# Nanobody contacts on a helical face of a Streptomyces DUF6415 protein

## The starting interface

The target is a DUF6415 family natural product biosynthesis protein from Streptomyces, or possibly one domain of it. The binder is a 116-residue nanobody. All structures and binding effects described here come from computer modelling, not from measurement.

Target sequence: MQIGSDTCSALVTRALGPYNQKPDDVQVAHLVDDLLRHGEELLARVAEHEAAAAALADWHTLITEGPTDMPLGNWNHARALARTVRTFMRVLAPE

Starting nanobody: EVQLVESGGGLVQAGGSLRLFCAASGFTVSDYIIAWLRQAPGKRREWVALIYPNGSTYYADSVKDRFTISRDNAKNTVSLQMNSLKPEDTAIYFCARYRPGGAYLWGQGTQVTVSS

Predicted starting complex, target first:
Amino acid sequence: MQIGSDTCSALVTRALGPYNQKPDDVQVAHLVDDLLRHGEELLARVAEHEAAAAALADWHTLITEGPTDMPLGNWNHARALARTVRTFMRVLAPE
Amino acid sequence: EVQLVESGGGLVQAGGSLRLFCAASGFTVSDYIIAWLRQAPGKRREWVALIYPNGSTYYADSVKDRFTISRDNAKNTVSLQMNSLKPEDTAIYFCARYRPGGAYLWGQGTQVTVSS
């Protein structure tokens, strides 16, 4: 698995696919773990960009609140993390 | 065996200062994201400040420039210096451990009450 935009792009695509095509619970848990790990690698660079300030705040809210205690909580959490990582990637895109 | 214990809470007048401490046992604080959170009566728990393993710190807008998170690796503690306290800072303050993909660990909390 490549580190960086290719890996993050694959994770985002997987998490933001059709809502009714939720992976099984184990795969969702791995997806959350991967999104957290790779998203964290972007934070120092993201913090240098004012355009990402809201997404950075959202990231910290997501990691400190965690998923809701509901049947689809972890799936919703993975998707929320992915939307935030997508914003990080857009802000950091090479010119 | 793994635990976080908060201390330093109390009653303080508005405009005052207070320093909270989070003592960790069973793990090394510099290996994890450590956060201070707070929960006021009737409100959701909210993050206040975080420190990452690499030393980077982040603050909620409501406390920026008034609160400072710091870490003492020798004592395995994380602290929160709170200055210019306001009544709206009244809450139970928790320290918490986070890791990528990891389990959450919480302390029992310490009460901070800011009187007008």

Residues are numbered sequentially along each chain, not by an antibody scheme.

The nanobody sits on a largely helical surface around target H60. From CDR2, L50 packs against that histidine, Y58 lies on it and on target L56, and Y52 hydrogen-bonds to it while also touching target E40 and L43. Framework residue W47 covers target H60, T61 and T64, with a hydrogen bond to T61. From CDR3, Y98 reaches target T64. Each trial changes the baseline, meaning the best design so far, and is compared with it.

## CDR2 and CDR3 along the target helices

Trial 1 combines Y58W with P100A. Binder Y58 rests on target L56 and H60, while P100 in CDR3 only grazes target L36, R37 and E40. The variant behaves in the model as a binder roughly equivalent to the baseline, and is not kept. The larger W58 additionally reaches target L43 and A47, and A100 meets target V32 and D33. Binder I33 gains contact with target I63, and the backbone of binder N54 hydrogen-bonds to target E40, but binder W47 loses its hold on target T61. Gains and losses may cancel.

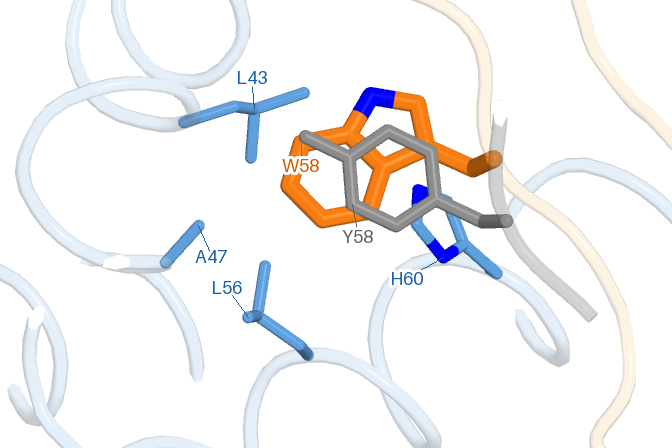
Y58W beside target L43, A47, L56 and H60, with the old side chain in gray, the new one in orange and target residues in blue. Throughout, dashed lines are the polar contacts of just the one model drawn; a bond that most other predictions lack is treated as absent in the text.

Trial 2 makes P53S in CDR2, where the proline lightly brushes target E40. It seems that P53S, placed in the baseline, is unfavorable to predicted binding. No reliable pose emerges. So faint a contact hardly explains the loss, but proline restricts the backbone and may hold the neighboring binder Y52 in position.

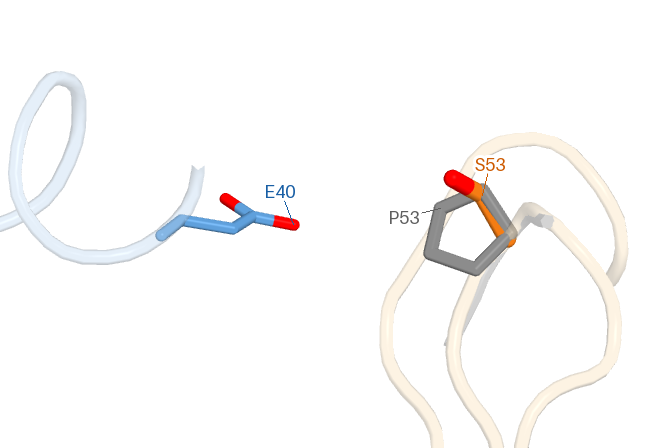
P53S near target E40, with the variant laid onto the earlier design's pose.

Trial 3 pairs Y98Q with Y104N in CDR3. Binder Y98 packs against target T64 and hydrogen-bonds to its backbone, whereas Y104 only skims target I63. The predicted effect on binding, judged against the baseline, is a large reduction. The model cannot place the variant with confidence. Both changes trade a ring for a polar amide, plausibly removing nonpolar cover from this patch, though their shares cannot be separated.

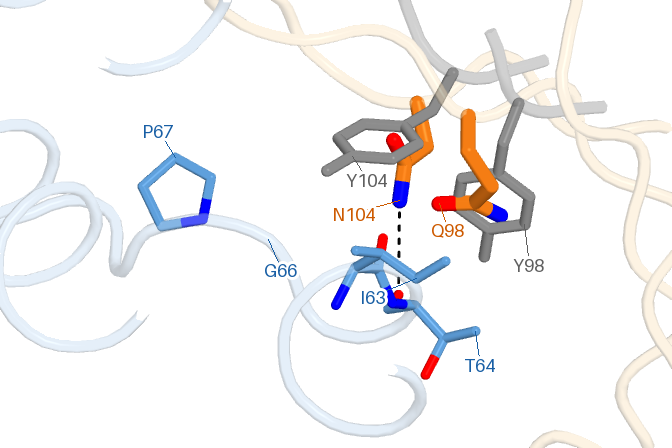
Y98Q and Y104N with target I63, T64, G66 and P67.

Trial 4 tests Y52R, replacing the CDR2 tyrosine that spans target E40, L43 and H60 and hydrogen-bonds to the histidine. In predicted binding, the variant is severely impaired. Its pose is uncertain. Arginine could in principle pair with target E40, but a flexible, charged chain is probably a poor substitute for a rigid ring against L43 and H60.

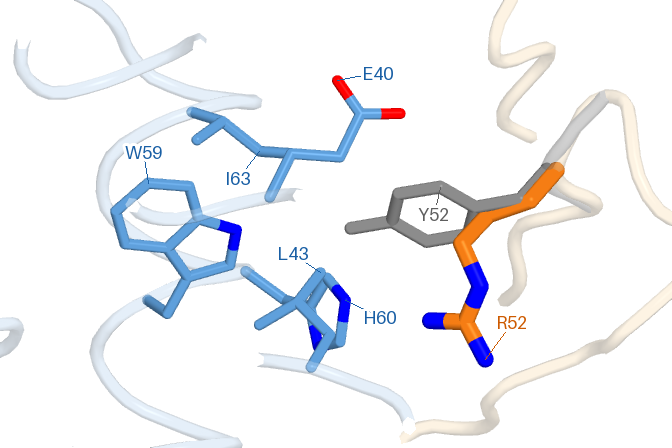
Y52R among target E40, L43, W59, H60 and I63, overlaid on the earlier design's pose.

Trial 5 introduces Y98H alone, at the binder tyrosine lying against target T64. The variant behaves computationally as a compromised binder, with no dependable pose. Histidine keeps a ring but is smaller and more polar, which may suit the methyl-bearing side chains of target I63 and T64 less well.

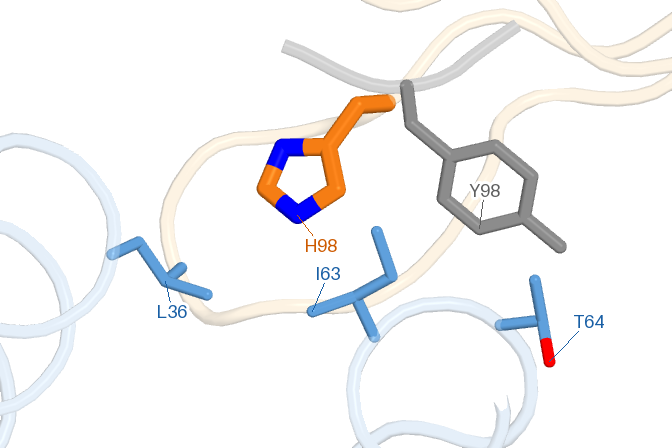
Y98H with target L36, I63 and T64.

Trial 6 applies Y52F and Y58E to the CDR2 tyrosines flanking target H60, of which Y52 also touches target E40 and L43, and Y58 target L56. Together they appear strongly unfavorable to modelled binding. The complex has no well-defined arrangement. Phenylalanine lacks the hydroxyl for hydrogen bonding, and glutamate would bring a charge up against a target leucine, so either could be responsible.

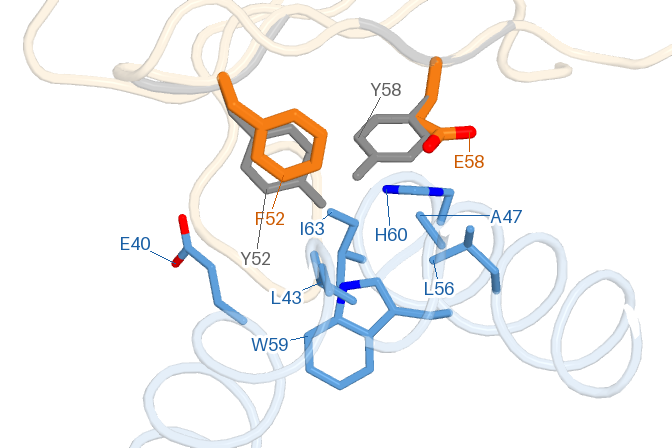
Y52F and Y58E on the earlier design's pose, with target residues including E40, L43, L56 and H60.

## The CDR3 edge and the patch around target H60

Trial 7 combines P100R with Y104D. Both original residues are peripheral, binder P100 just reaching target L36, R37 and E40, and Y104 just reaching target I63. The computed effect on binding is a large improvement, and both changes enter the baseline. R100 now packs along target D33, L36 and R37, while D104 makes no lasting target contact. Arginine plausibly fits because its long stem can lie on the leucine and its positive tip complements the aspartate. D104 may help indirectly, however, so the gain belongs to the pair.

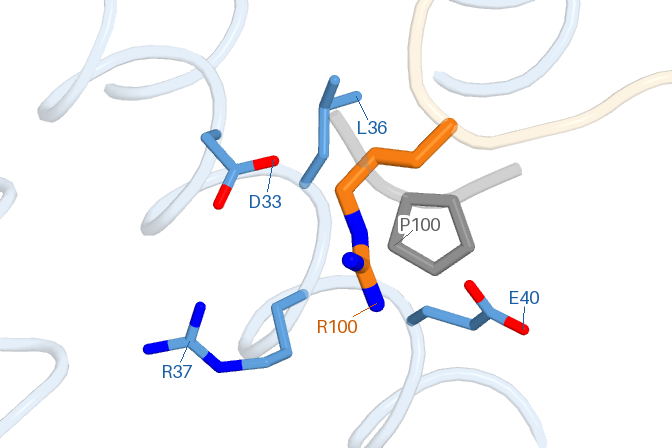
P100R with target D33, L36, R37 and E40.

Trial 8 makes L50F and Y52S. Both binder residues contact target H60, and Y52 extends to target E40 and L43. Predicted binding is heavily impaired, and the model settles on no convincing pose. Serine is likely too short to fill the tyrosine's place, and phenylalanine may crowd the target histidine, but neither is tested alone.

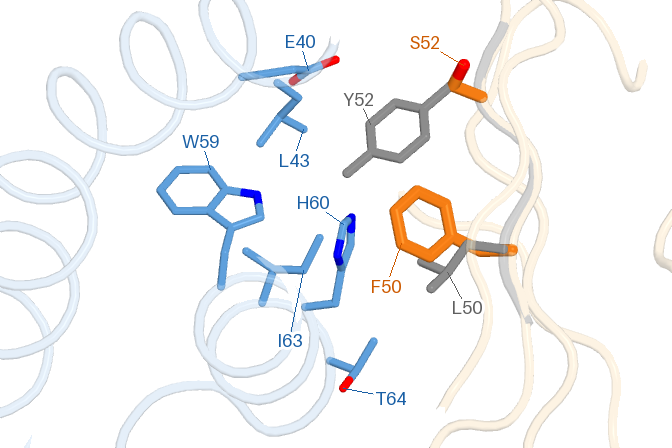
L50F and Y52S around target E40, L43, W59, H60, I63 and T64, superposed on the earlier design's pose.

Trial 9 joins Y52L to R100N, altering the binder's contacts with target E40, L43 and H60 and with target D33, L36 and R37, respectively. The variant behaves in the model as a badly compromised binder. It cannot be positioned reliably. Leucine gives up the ring and hydrogen bond, and asparagine the reach and charge, so both regions may be weakened.

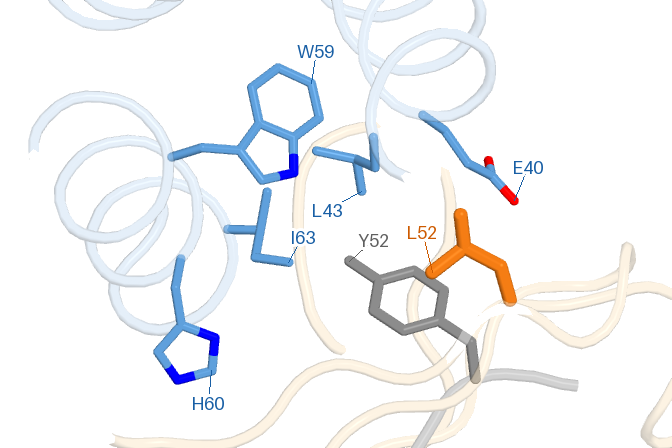
Y52L with target E40, L43, W59, H60 and I63.

Trial 10 makes the conservative changes L50M and Y58F. Binder L50 touches target H60, and Y58 touches target L56 and H60. The pair appears unfavorable to predicted binding. Yet M50 adds contact with target I63 and T64, and F58 with target L43 and A47. These contacts do not explain the decline, and show that touching more of the target need not improve a design.

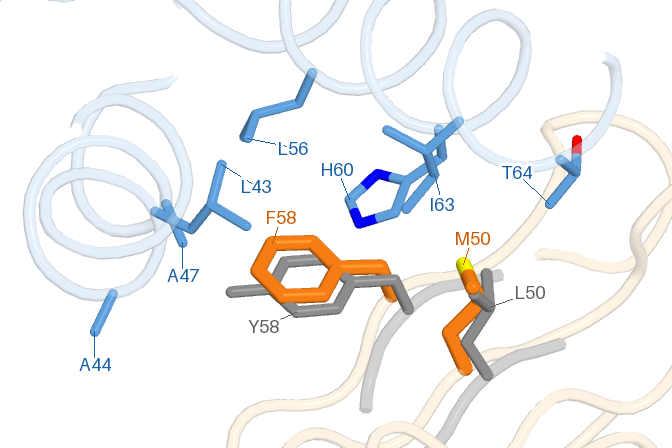
L50M and Y58F with target L43, A44, A47, L56, H60, I63 and T64.

Trial 11 installs histidines through Y52H and Y98H, replacing the binder tyrosines that hydrogen-bond to target H60 and the target T64 backbone. The expected effect on binding is a steep reduction, and no trustworthy pose is found. Y98H was already unfavorable in the starting design, and a smaller ring at binder position 52 may also fail to span target E40, L43 and H60.

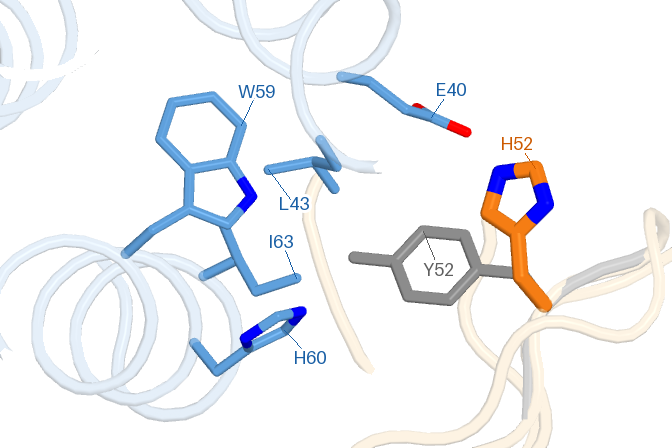
Y52H with target E40, L43, W59, H60 and I63, shown on the earlier design's pose.

## Side chains facing target T64, D33 and H60

Trial 12 tests Y98D, again at the binder tyrosine packed on target T64. In computed binding, the variant is greatly impaired. Its placement is unresolved. Aspartate is short and costly to strip of water, so it probably cannot provide the nonpolar surface that target I63 and T64 seem to prefer.

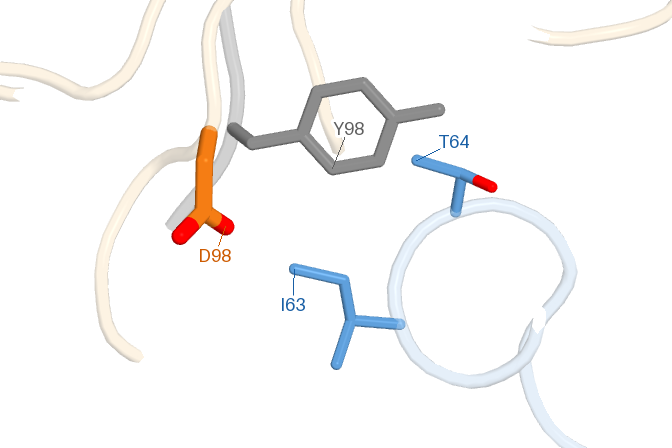
Y98D beside target I63 and T64, overlaid on the earlier design's pose.

Trial 13 couples L50M with R100E. Binder L50 lies against target H60, and R100 along target D33, L36 and R37. The variant behaves as a much weaker binder in the prediction and lacks a credible pose. Glutamate would put a negative charge near target D33, making repulsion a reasonable explanation. L50M may contribute too, having also been part of the unfavorable pair in trial 10.

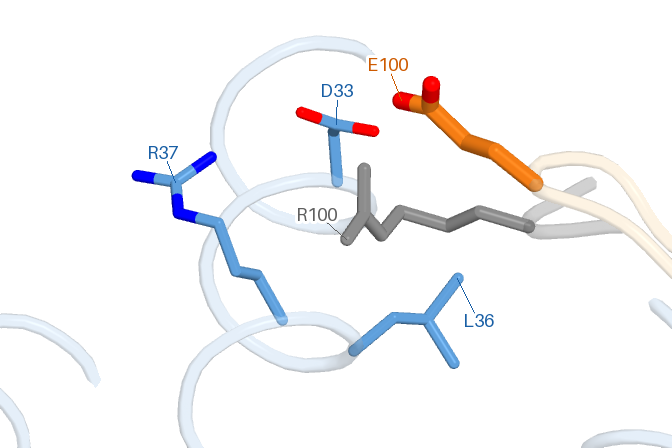
R100E with target D33, L36 and R37, laid onto the earlier design's pose.

Trial 14 isolates Y52L, at the binder tyrosine bridging target E40, L43 and H60. This change alone seems highly unfavorable to predicted binding, and leaves the pose in doubt. Hydrophobicity is apparently not enough here. Because Y52L suffices for a large loss, trial 9 says little about R100N.

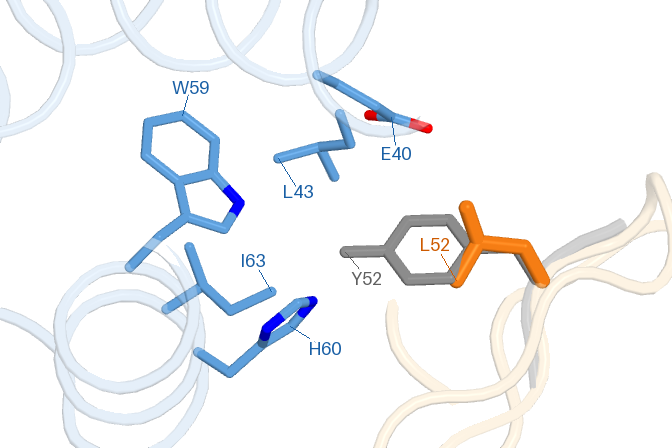
Y52L among target E40, L43, W59, H60 and I63, superposed on the earlier design's pose.

Trial 15 makes Y58N and R100N, replacing the binder ring on target L56 and H60 and the arginine along target D33, L36 and R37. The modelled effect on binding is a large reduction. The nanobody shifts, leaving N58 in only glancing contact with target A53, L56 and A57, while N100 forms a backbone hydrogen bond with target E40.

In this pose, binder I33 meets target L43, binder W47 moves from target T64 to A57, and binder R44 forms a salt bridge with target E65. Binder Y52, though unchanged, stops packing on target E40 and H60. The new contacts apparently do not make up for those lost.

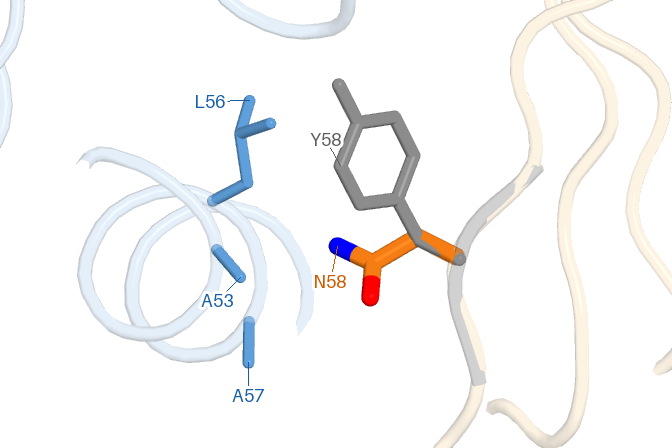
Y58N with target A53, L56 and A57, the old binder laid onto the new pose.

Trial 16 repeats Y52R, now with R100 and D104 present, removing the tyrosine's contacts with target E40, L43 and H60. Predicted binding is again sharply impaired, with no reliable pose. The altered CDR3 evidently cannot compensate, which supports a central role for this tyrosine.

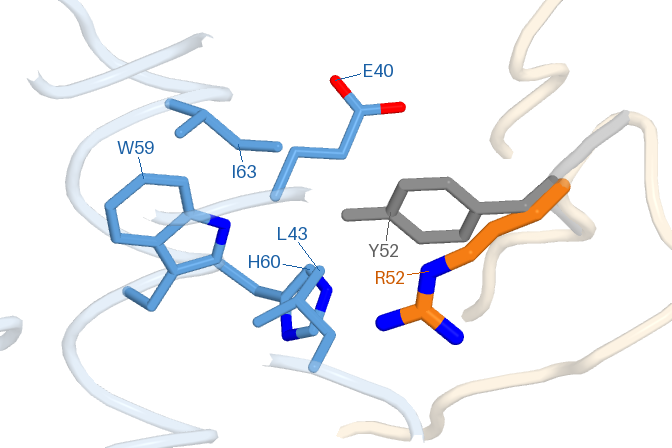
Y52R with target E40, L43, W59, H60 and I63, shown on the earlier design's pose.

Trial 17 introduces Y98L, replacing the binder tyrosine that packs on target T64 and hydrogen-bonds to its backbone. The variant behaves in the model as an improved binder and becomes the baseline. L98 packs against both target I63 and T64, and binder A103 forms a backbone-to-backbone hydrogen bond with T64. Binder W47 gains target A57, while binder R100 loses target R37.

The tyrosine's hydrogen bond is thus dispensable. A compact, nonpolar side chain probably fits this patch and lets the loop's backbone approach, consistent with the poorer predictions for variants carrying glutamine, histidine or aspartate here.

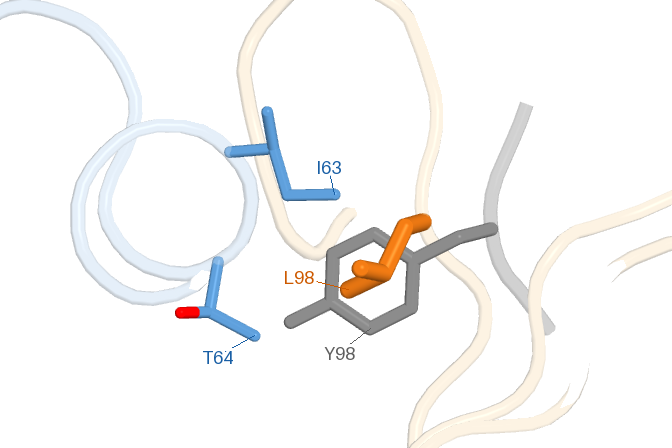
Y98L with target I63 and T64.

## The rim of the interface

Trial 18 makes S56L and T57I in CDR2, where neither binder residue has a persistent target contact. The pair seems unfavorable to computed binding and is not kept. Binder L56 reaches target A44, while binder I57 still finds no partner. The added contact does not account for the loss, which may reflect exposed hydrophobic surface or an altered loop shape.

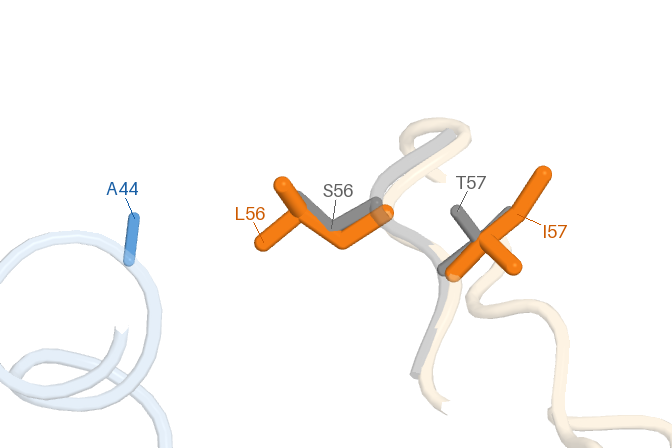
S56L and T57I with target A44.

Trial 19 tests D104L, at a CDR3 aspartate with no steady hold on the target. The predicted effect on binding is a reduction, so the baseline stands. L104 also stays clear of the target, but the backbone hydrogen bond between binder A103 and target T64 disappears. Position 104 therefore seems to influence how the loop presents its neighbor.

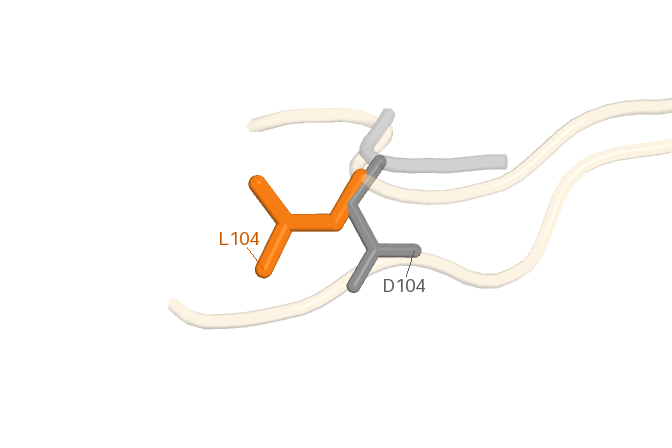
D104L, with no target residue close enough to be drawn.

## The complex as a whole

The best design carries P100R and Y104D from trial 7 and Y98L from trial 17. It is predicted to bind far better than the starting nanobody, with a confidently modelled interface.

Final nanobody: EVQLVESGGGLVQAGGSLRLFCAASGFTVSDYIIAWLRQAPGKRREWVALIYPNGSTYYADSVKDRFTISRDNAKNTVSLQMNSLKPEDTAIYFCARLRRGGADLWGQGTQVTVSS

In this complex, binder R100 forms a salt bridge with target D33, and binder Y52 hydrogen-bonds to target W59 as well as H60.

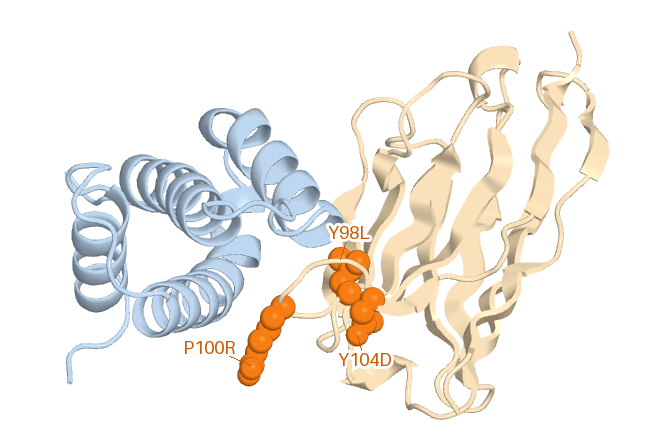
The whole final complex, with the target in pale blue, the binder in pale orange and the side chains that differ from the start as orange spheres.

## What the target wants from a binder

The predictions favor a close-fitting, largely aromatic surface around target H60, supplied by binder W47, L50, Y52 and Y58. Tyrosine at 52 is the clearest preference, probably because it combines flat packing with hydrogen bonding, and every variant replacing it fares far worse. At 58, tyrosine serves well, tryptophan is tolerated alongside P100A, and polar replacements appear only in much poorer variants. Leucine at 50 and proline at 53 are best retained. W47 contacts target A57, H60, T61 and T64 but is never varied.

In CDR3, the predictions favor nonpolar leucine at 98 against target I63 and T64, with the backbone of binder A103 bonded to T64. They also favor arginine at 100 facing target D33 together with aspartate at 104, although the arginine's contribution is never isolated.

They disfavor small polar or charged residues at binder position 98, and probably a negative charge at 100. Extra hydrophobic bulk on the rim, at 56 and 57 together or at 104, also lowers predicted binding. Broader contact alone is a poor guide on this target, where the chemistry of each side chain and the placement of the loops appear to matter more.